Student: One lysine on a helix of the target meets a backbone hydrogen bond, a salt bridge and a nearby arginine from the nanobody. What are the molecules?

The target, a polymerase beta nucleotidyltransferase domain-containing protein from Brachyspira hampsonii: MPFIQKQIILKKLEKEGANKITIFGSFVKKEKSVFNDKSDIDILVNFKETKSMFEIMRIKNELEQMLSRKVDLVPENSIKDYMIESIEENKEVLL

The starting nanobody: DVQLQASGGGSVQAGGSLRLSCVASQNITDFVVMGWYRQVPGSQRERVALIVDENTDYAGSVEGRFTISRDNAKNSIYLQMNNLKPEDSAVYYCRALGSRTYWGQGTQVTVSS

In silico complex, binder last:
């Protein structure tokens, strides 16, 4: 995953109180900066304190502006069965 | 509301150097990412350099020639531009991203051969 995108995700989510951050899906395999690419970024996150739906949406929207692309921000307690295989196949732990 | 003031542009011959400055009206440690973009007439703004804390990223066309830096005490970021080429001629904009996106006004850089 491109280094600067990792730093943006790490810094933003730590400021929001995240204590676990994992990137998963196809974005994990990207080797260079993708600011002009439209690929989605899938993020698995755990927050020290539970966030409301409004707070999750705000954080997602702010990340989308910083990364110039669609972001799926998934709290750990919202993992669905269809995500498990993708997470296990292609993941990178940031925190 | 956040204001970004960019300065330091000018005219220089190829091979020369310029240093751009961008001063923010708030503490720059509040932003997640800051950077420099440039635009020539008729094109979209393109990324030149980004900074996130001590981590930097450069467009391939400027890597090794340009250096982004920050000074938290002065609420500023800088772009040191060395070995300038005519292709570097553009309006340069600083950008800050926190809860919103903020753009400075541009500063013109003109490099003559």
């Amino acid at each position: 995953m491109p280094f600067i995108q990792k730093q943006i995700i790490l810094k933003k989510l730590e400021k929001e109180g995240a204590n676990k951050i994992t990137i998963f899906g196809s974005f994990v395999k990207k080797e260079k900066s993708v600011f002009n690419d439209k690929s989605d970024i899938d993020i698995l996150v755990n927050f020290k304190e539970t966030k409301s739906m409004f707070e999750i949406m705000r954080i997602k929207n702010e990340l989308e502006q910083m990364l110039s692309r669609k972001v799926d921000l998934v709290p750990e307690n919202s993992i669905k069965d269809y995500m498990i295989e993708s997470i296990e196949e292609n993941k990178e732990v940031l925190l | 509301d956040v204001q970004l003031q960019a300065s330091g542009g000018g005219s220089v011959q190829a091979g020369g150097s310029l240093r751009l400055s961008c001063v923010a009206s708030q503490n720059i440690t509040d932003f997640v990412v800051m950077g420099w973009y440039r635009q020539v007439p008729g094109s979209q703004r393109e990324r030149v350099a980004l900074i996130v804390d001590e981590n930097t990223d450069y467009a391939g066309s400027v890597e090794g020639r340009f250096t982004i830096s920050r000074d938290n005490a002065k609420n500023s970021i800088y772009l040191q531009m060395n070995n300038l080429k005519p292709e570097d001629s553009a309006v340069y904009y600083c950008r800050a991203l926190g809860s919103r996106t903020y753009w400075g006004q541009g500063t013109q850089v003109t490099v003559s051969s």

Tutor: That lysine is the target's Lys11. Numbering is sequential along each chain, not an antibody scheme. Every structure and effect here comes from computer prediction, with nothing measured in a lab. Each trial mutates the template, the best binder so far.

Student: What comes of Asp57→Glu with Arg100→Tyr? In CDR2, Asp57 rests against the target's Ile4, while Arg100 in CDR3 has no steady contact.

Tutor: The modelled interface deteriorates. Glu57 still meets Ile4 and Tyr100 finds no lasting partner, while the binder's Val52 loses the target's Gln7. Neither mutation can be blamed separately.

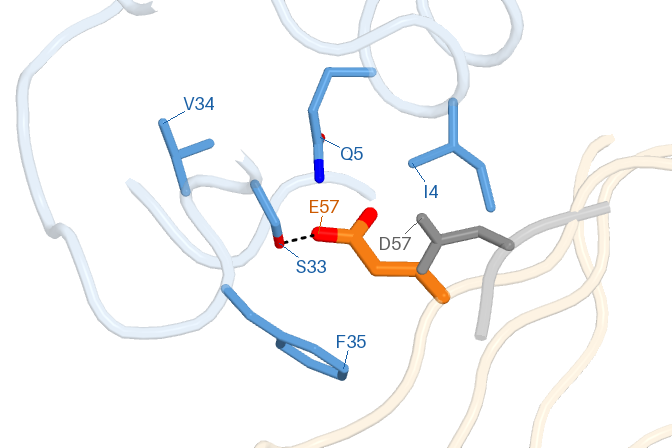
Asp57→Glu near the target's Ile4 and Phe35, with the old side chain gray, the new one orange and target residues blue. Each close-up shows one of several predicted models, with close polar atoms joined by dashes; the text goes by what most predictions agree on, which may be fewer bonds.

Student: And Val32→Asn with Thr56→Asn? Val32 in CDR1 nestles among the target's Ile8, Lys11, Lys12, Lys15 and Met66; Thr56 in CDR2 grazes Ile4.

Tutor: The pair is predicted to bind far worse, with no reliable pose. A polar amide may suit those greasy side chains and lysine stems poorly, though Asn56 could contribute.

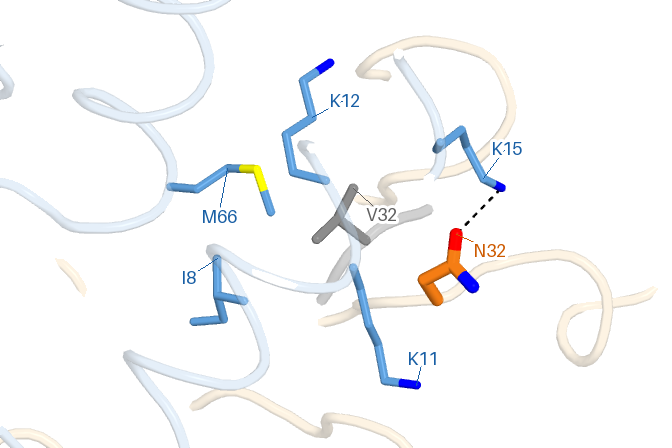
Val32→Asn among the target's Ile8, Lys11, Lys12, Lys15 and Met66.

Student: Phe31 in CDR1 hydrogen-bonds to the target's Lys11 through its backbone. What about Phe31→His?

Tutor: It comes out far behind in the prediction, and the binder cannot be placed confidently. Histidine has the same backbone, so the contacts don't explain this. Perhaps the phenyl ring supports the loop's shape.

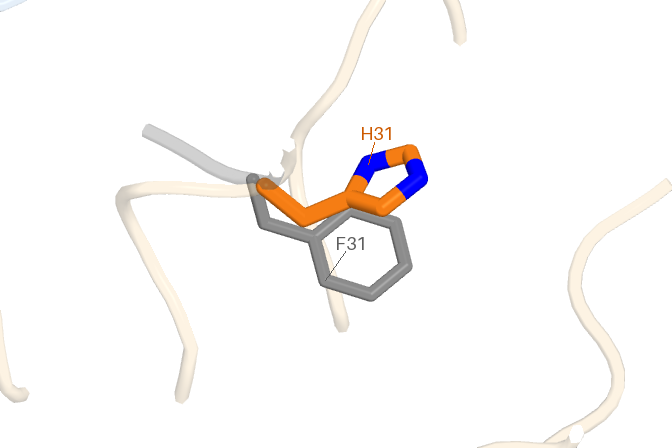
Phe31→His laid onto the template's pose, with no target residue close enough to draw.

Student: What does Arg100→Gly do, at that position without a steady partner?

Tutor: The modelled interface improves, and this becomes the template. Gly100 just brushes the target's Glu62, and the binder's Val33 gains packing against Ile8. Shedding a long, charged side chain may let the loops settle closer.

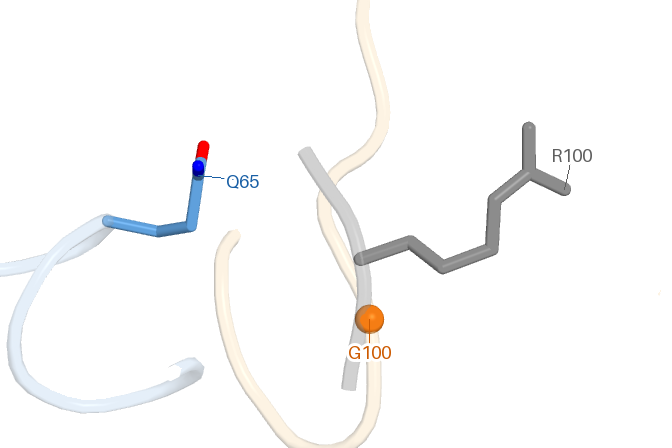
Arg100→Gly near the target's Gln65.

Student: Val32 now contacts the target's Ile8, Lys11, Lys12 and Met66. How does Val32→Tyr fare?

Tutor: It is predicted to be severely damaging. No dependable pose emerges, probably because the ring outgrows the space that valine fills.

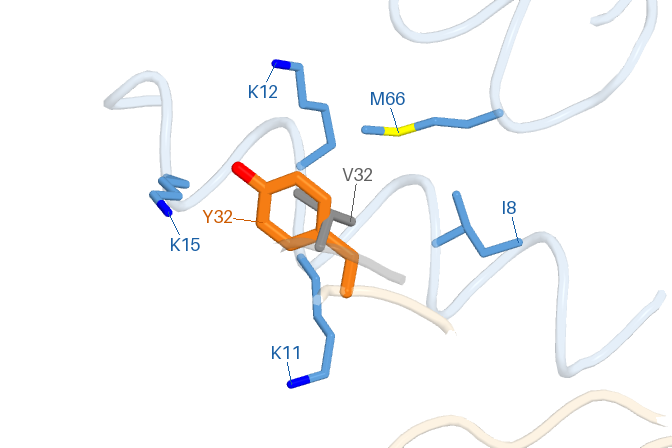
Val32→Tyr with the target's Ile8, Lys11, Lys12, Lys15 and Met66.

Student: Take Asp30→Tyr with Asp57→Tyr. Asp30 in CDR1 skims the target's Lys15, and Asp57 lies on Ile4.

Tutor: The prediction puts them far behind, without a settled pose. Added bulk could be responsible, or the loss of negative charge facing a lysine-rich helix, but the two mutations cannot be separated.

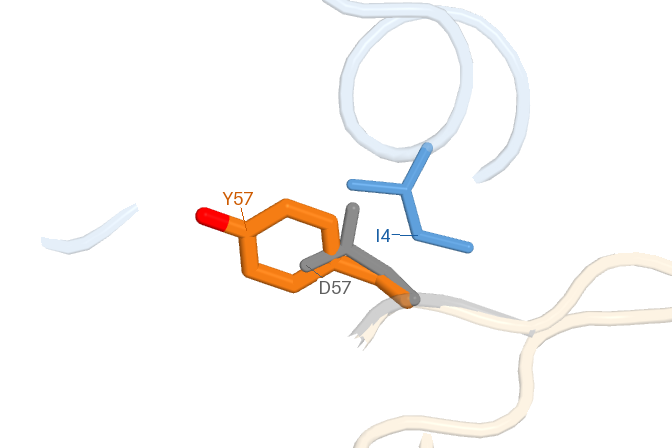
Asp57→Tyr laid onto the template's pose, beside the target's Ile4.

Student: Val52 in CDR2 sits against the target's Ile4 and Gln7. What happens with Val52→Gln?

Tutor: The modelled interface deteriorates sharply, and the placement becomes uncertain. A longer, polar side chain is probably a poor substitute for valine's compact contact with isoleucine.

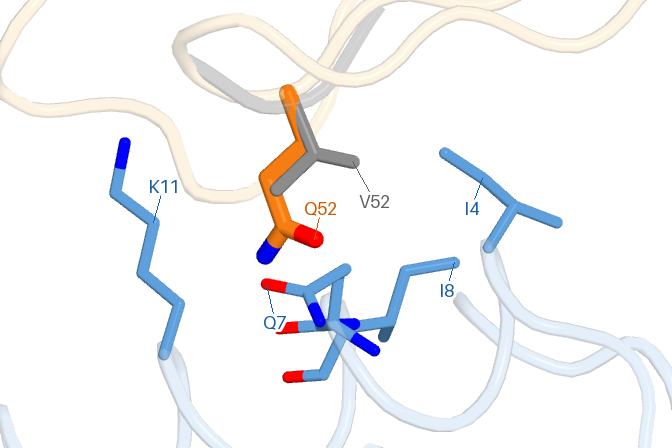
Val52→Gln laid onto the template's pose, with the target's Ile4, Gln7, Ile8 and Lys11.

Student: Suppose Val52→Gln comes with Phe31→Lys, at the residue whose backbone bonds to the target's Lys11.

Tutor: That is also predicted to bind far worse, with no trustworthy pose. Gln52 does as much alone, so we learn only that Lys31 doesn't rescue it.

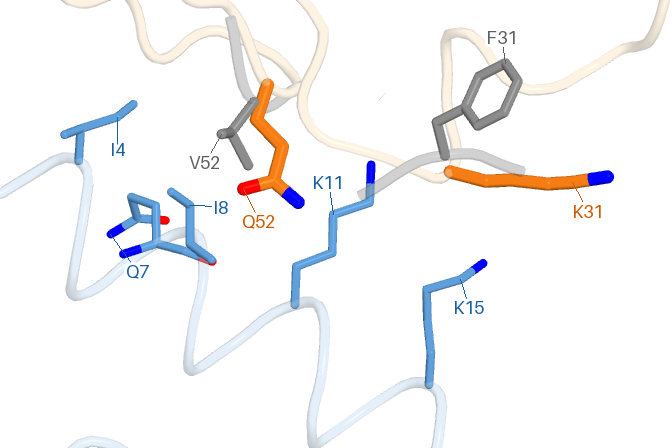
Val52→Gln and Phe31→Lys laid onto the template's pose, near the target's Ile4, Gln7, Lys11 and Lys15.

Student: How about Asn55→Asp in CDR2, where asparagine leans on the target's Phe3 and Gln7?

Tutor: It is predicted to be tolerated, with little change, so the template stays. Asp55 keeps the same partners, suggesting that shape matters more here than charge.

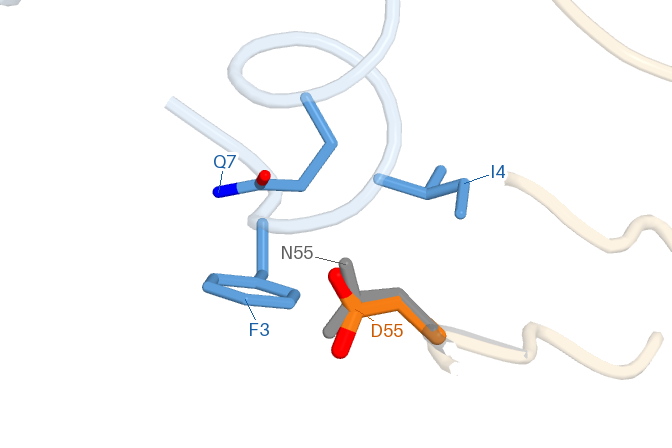
Asn55→Asp beside the target's Phe3, Ile4 and Gln7.

Student: And Val32→Trp, in the spot bounded by the target's Ile8, Lys11, Lys12 and Met66?

Tutor: Tryptophan comes out far behind in the prediction and leaves no convincing pose. As with tyrosine, the likely trouble is size; being hydrophobic seems insufficient.

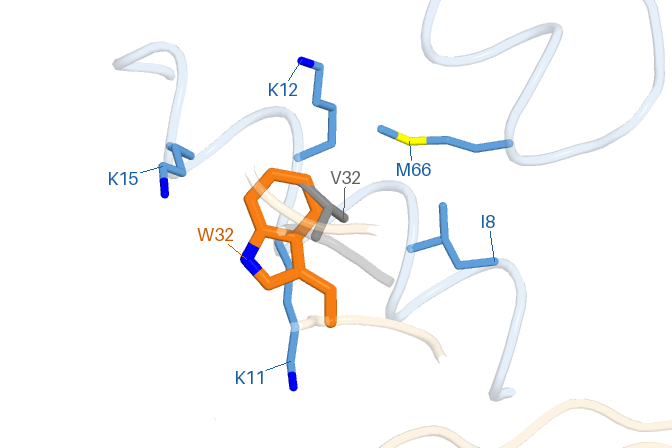
Val32→Trp amid the target's Ile8, Lys11, Lys12, Lys15 and Met66.

Student: What of Leu97→Glu with Gly100→Arg? Leu97 in CDR3 packs against the target's Gln65 and Met66, and Gly100 brushes Glu62.

Tutor: They come out about level in the prediction, and the template is unchanged. The pose shifts: Glu97 keeps Met66 and forms a salt bridge with the target's Lys12, but approaches the like-charged Glu62. Arg100 again lacks a steady partner. The binder's Tyr37 and Arg95 gain hydrogen bonds to Gln65, and its Leu50 reaches Met66. Meanwhile, Phe31 loses its bond to Lys11, and Val32 loses Ile8 and Lys12. Gains and losses plausibly cancel.

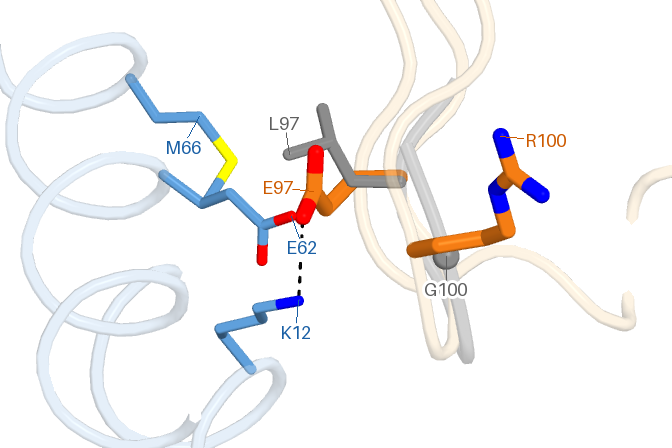
Leu97→Glu and Gly100→Arg, with the old binder laid onto the new pose, near the target's Lys12, Glu62 and Met66.

Student: Consider Arg95→Asp with Leu97→Ala, both in CDR3. Arg95 lightly touches the target's Gln65, and Leu97 covers Gln65 and Met66.

Tutor: This variant is predicted to bind worse. Asp95 has no steady contact, Ala97 keeps only Met66, and the binder's Asn55 loses the target's Gln7. New hydrogen bonds, from the binder's Asp30 to Lys15 and its Arg47 to Met66 and Ser68, apparently don't compensate. Letting go of Gln65 may be the cost, through either mutation.

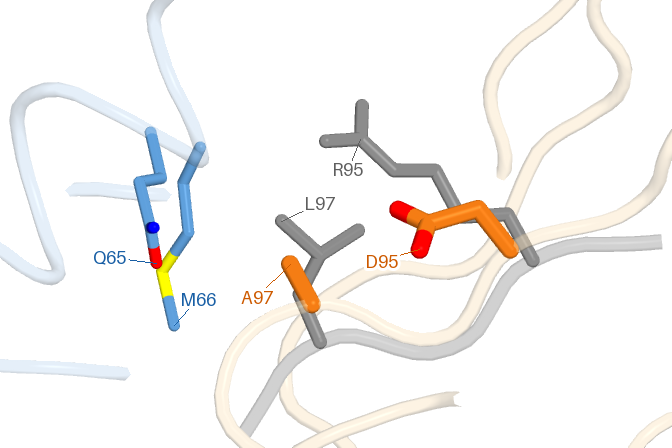
Leu97→Ala and Arg95→Asp by the target's Gln65 and Met66.

Student: What about Val32→Ser with Gly98→His? Val32 has its cluster around the target's Ile8, while Gly98 in CDR3 skirts Lys12, Glu62 and Met66.

Tutor: The modelled interface deteriorates greatly, with no clear pose. Serine may give up nonpolar packing, histidine may crowd the loop, or both.

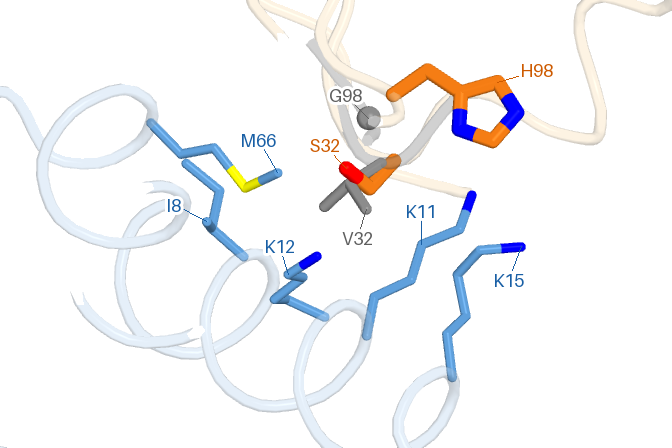
Val32→Ser and Gly98→His laid onto the template's pose, with the target's Ile8, Lys11, Lys12, Lys15 and Met66.

Student: Asp53 in CDR2 lies against the target's Lys11 and makes the salt bridge. What does Asp53→Trp do?

Tutor: It is predicted to be very damaging, leaving the binder without a reliable position. Tryptophan removes the lysine's countercharge and adds bulk, and either could explain the loss.

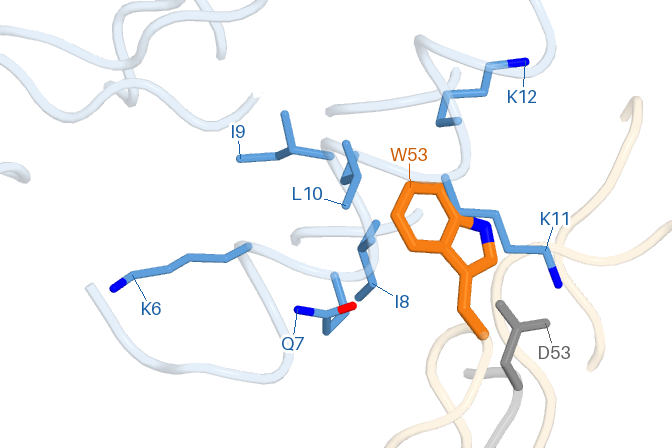
Asp53→Trp laid onto the template's pose, along the target's Lys6 to Lys12.

Student: And Phe31→Leu with Gly98→Val? Phe31 has its backbone bond to the target's Lys11, and Gly98 lightly meets Lys12, Glu62 and Met66.

Tutor: Together they fall far behind in the prediction. The backbones of Val98 and the binder's Asp30 bond to the target's Lys12 and Lys15 respectively, but Leu31 hardly reaches Lys11. The binder's Val32 loses Ile8, its Asn55 loses Gln7, and its Arg70 no longer sits near Lys11. The grip on that helix seems to slip, though neither mutation is isolated.

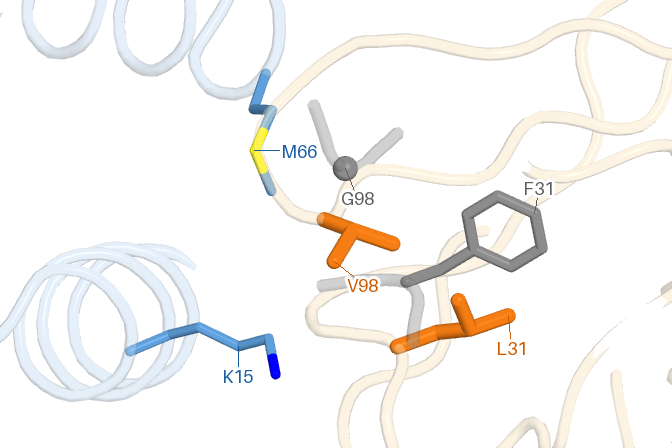
Gly98→Val and Phe31→Leu near the target's Lys15 and Met66.

Student: How does Val52→Asn fare, where valine meets the target's Ile4 and Gln7?

Tutor: Predicted binding is much worse, and no firm pose appears. Asparagine is shorter than glutamine yet fares similarly, which suggests that length alone isn't the problem and a nonpolar side chain matters.

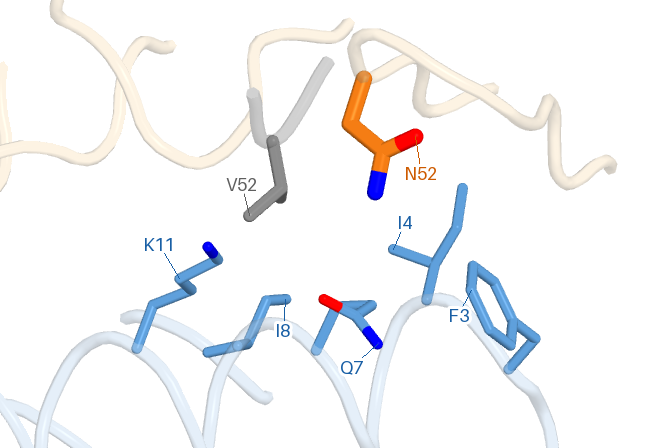
Val52→Asn laid onto the template's pose, with the target's Phe3, Ile4, Gln7, Ile8 and Lys11.

Student: What about Leu97→Gln with Ser99→Arg? Leu97 rests on the target's Gln65 and Met66, and Ser99 in CDR3 grazes Glu62.

Tutor: The pair is predicted to be advantageous and becomes the template. Gln97 keeps Met66 and hydrogen-bonds to the backbone of Gln65. Arg99 packs against the target's Arg58 despite their like charges, and the binder's Leu50 gains Ile4. Glutamine may help by adding a bond while preserving packing, but the credit cannot be divided.

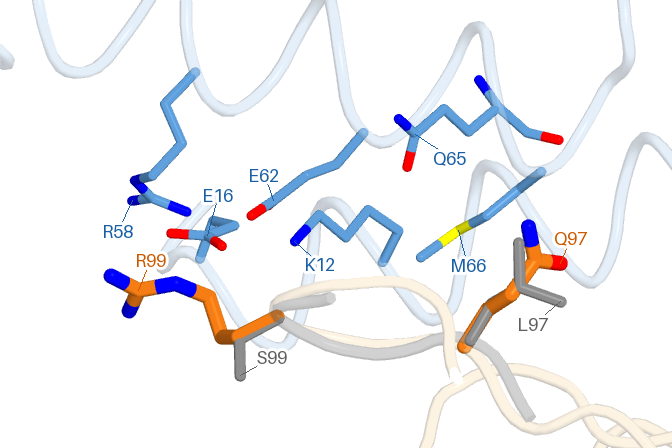
Ser99→Arg and Leu97→Gln near the target's Arg58, Glu62, Gln65 and Met66.

Student: Which design is best overall?

Tutor: That one, carrying Leu97→Gln, Ser99→Arg and Arg100→Gly. It is predicted to bind far better than the start, with a confidently modelled interface.

Its sequence: DVQLQASGGGSVQAGGSLRLSCVASQNITDFVVMGWYRQVPGSQRERVALIVDENTDYAGSVEGRFTISRDNAKNSIYLQMNNLKPEDSAVYYCRAQGRGTYWGQGTQVTVSS

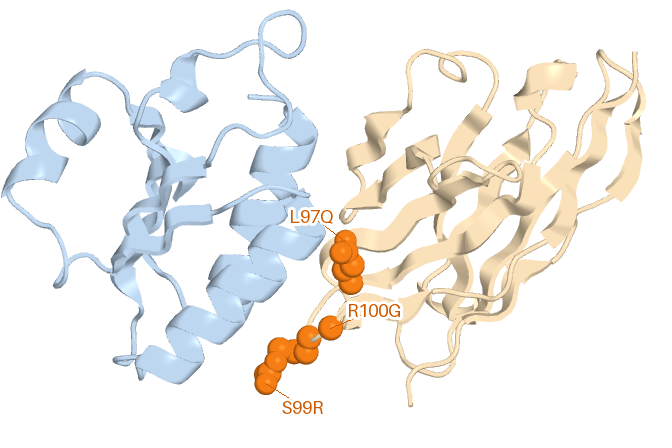
The whole final complex, with the target pale blue, the binder pale orange and side chains that differ from the start as orange spheres.

Student: So what does this target want from a binder?

Tutor: The predictions favor small nonpolar side chains on its helices: the binder's Val32 against Ile8, Met66 and the lysine stems, and Val52 against Ile4 and Gln7. They favor keeping Asp53 opposite the target's Lys11, and keeping Phe31, although that ring's role is unexplained. Binder position 55 accepts asparagine or aspartate.

In CDR3, they favor glycine at 100, and Gln97 together with Arg99, reaching the target's Gln65, Met66 and Arg58. They argue against large aromatics at binder positions 32 and 53 and polar amides at 52. Enlarging Gly98 also looks risky, though it appears only alongside other mutations.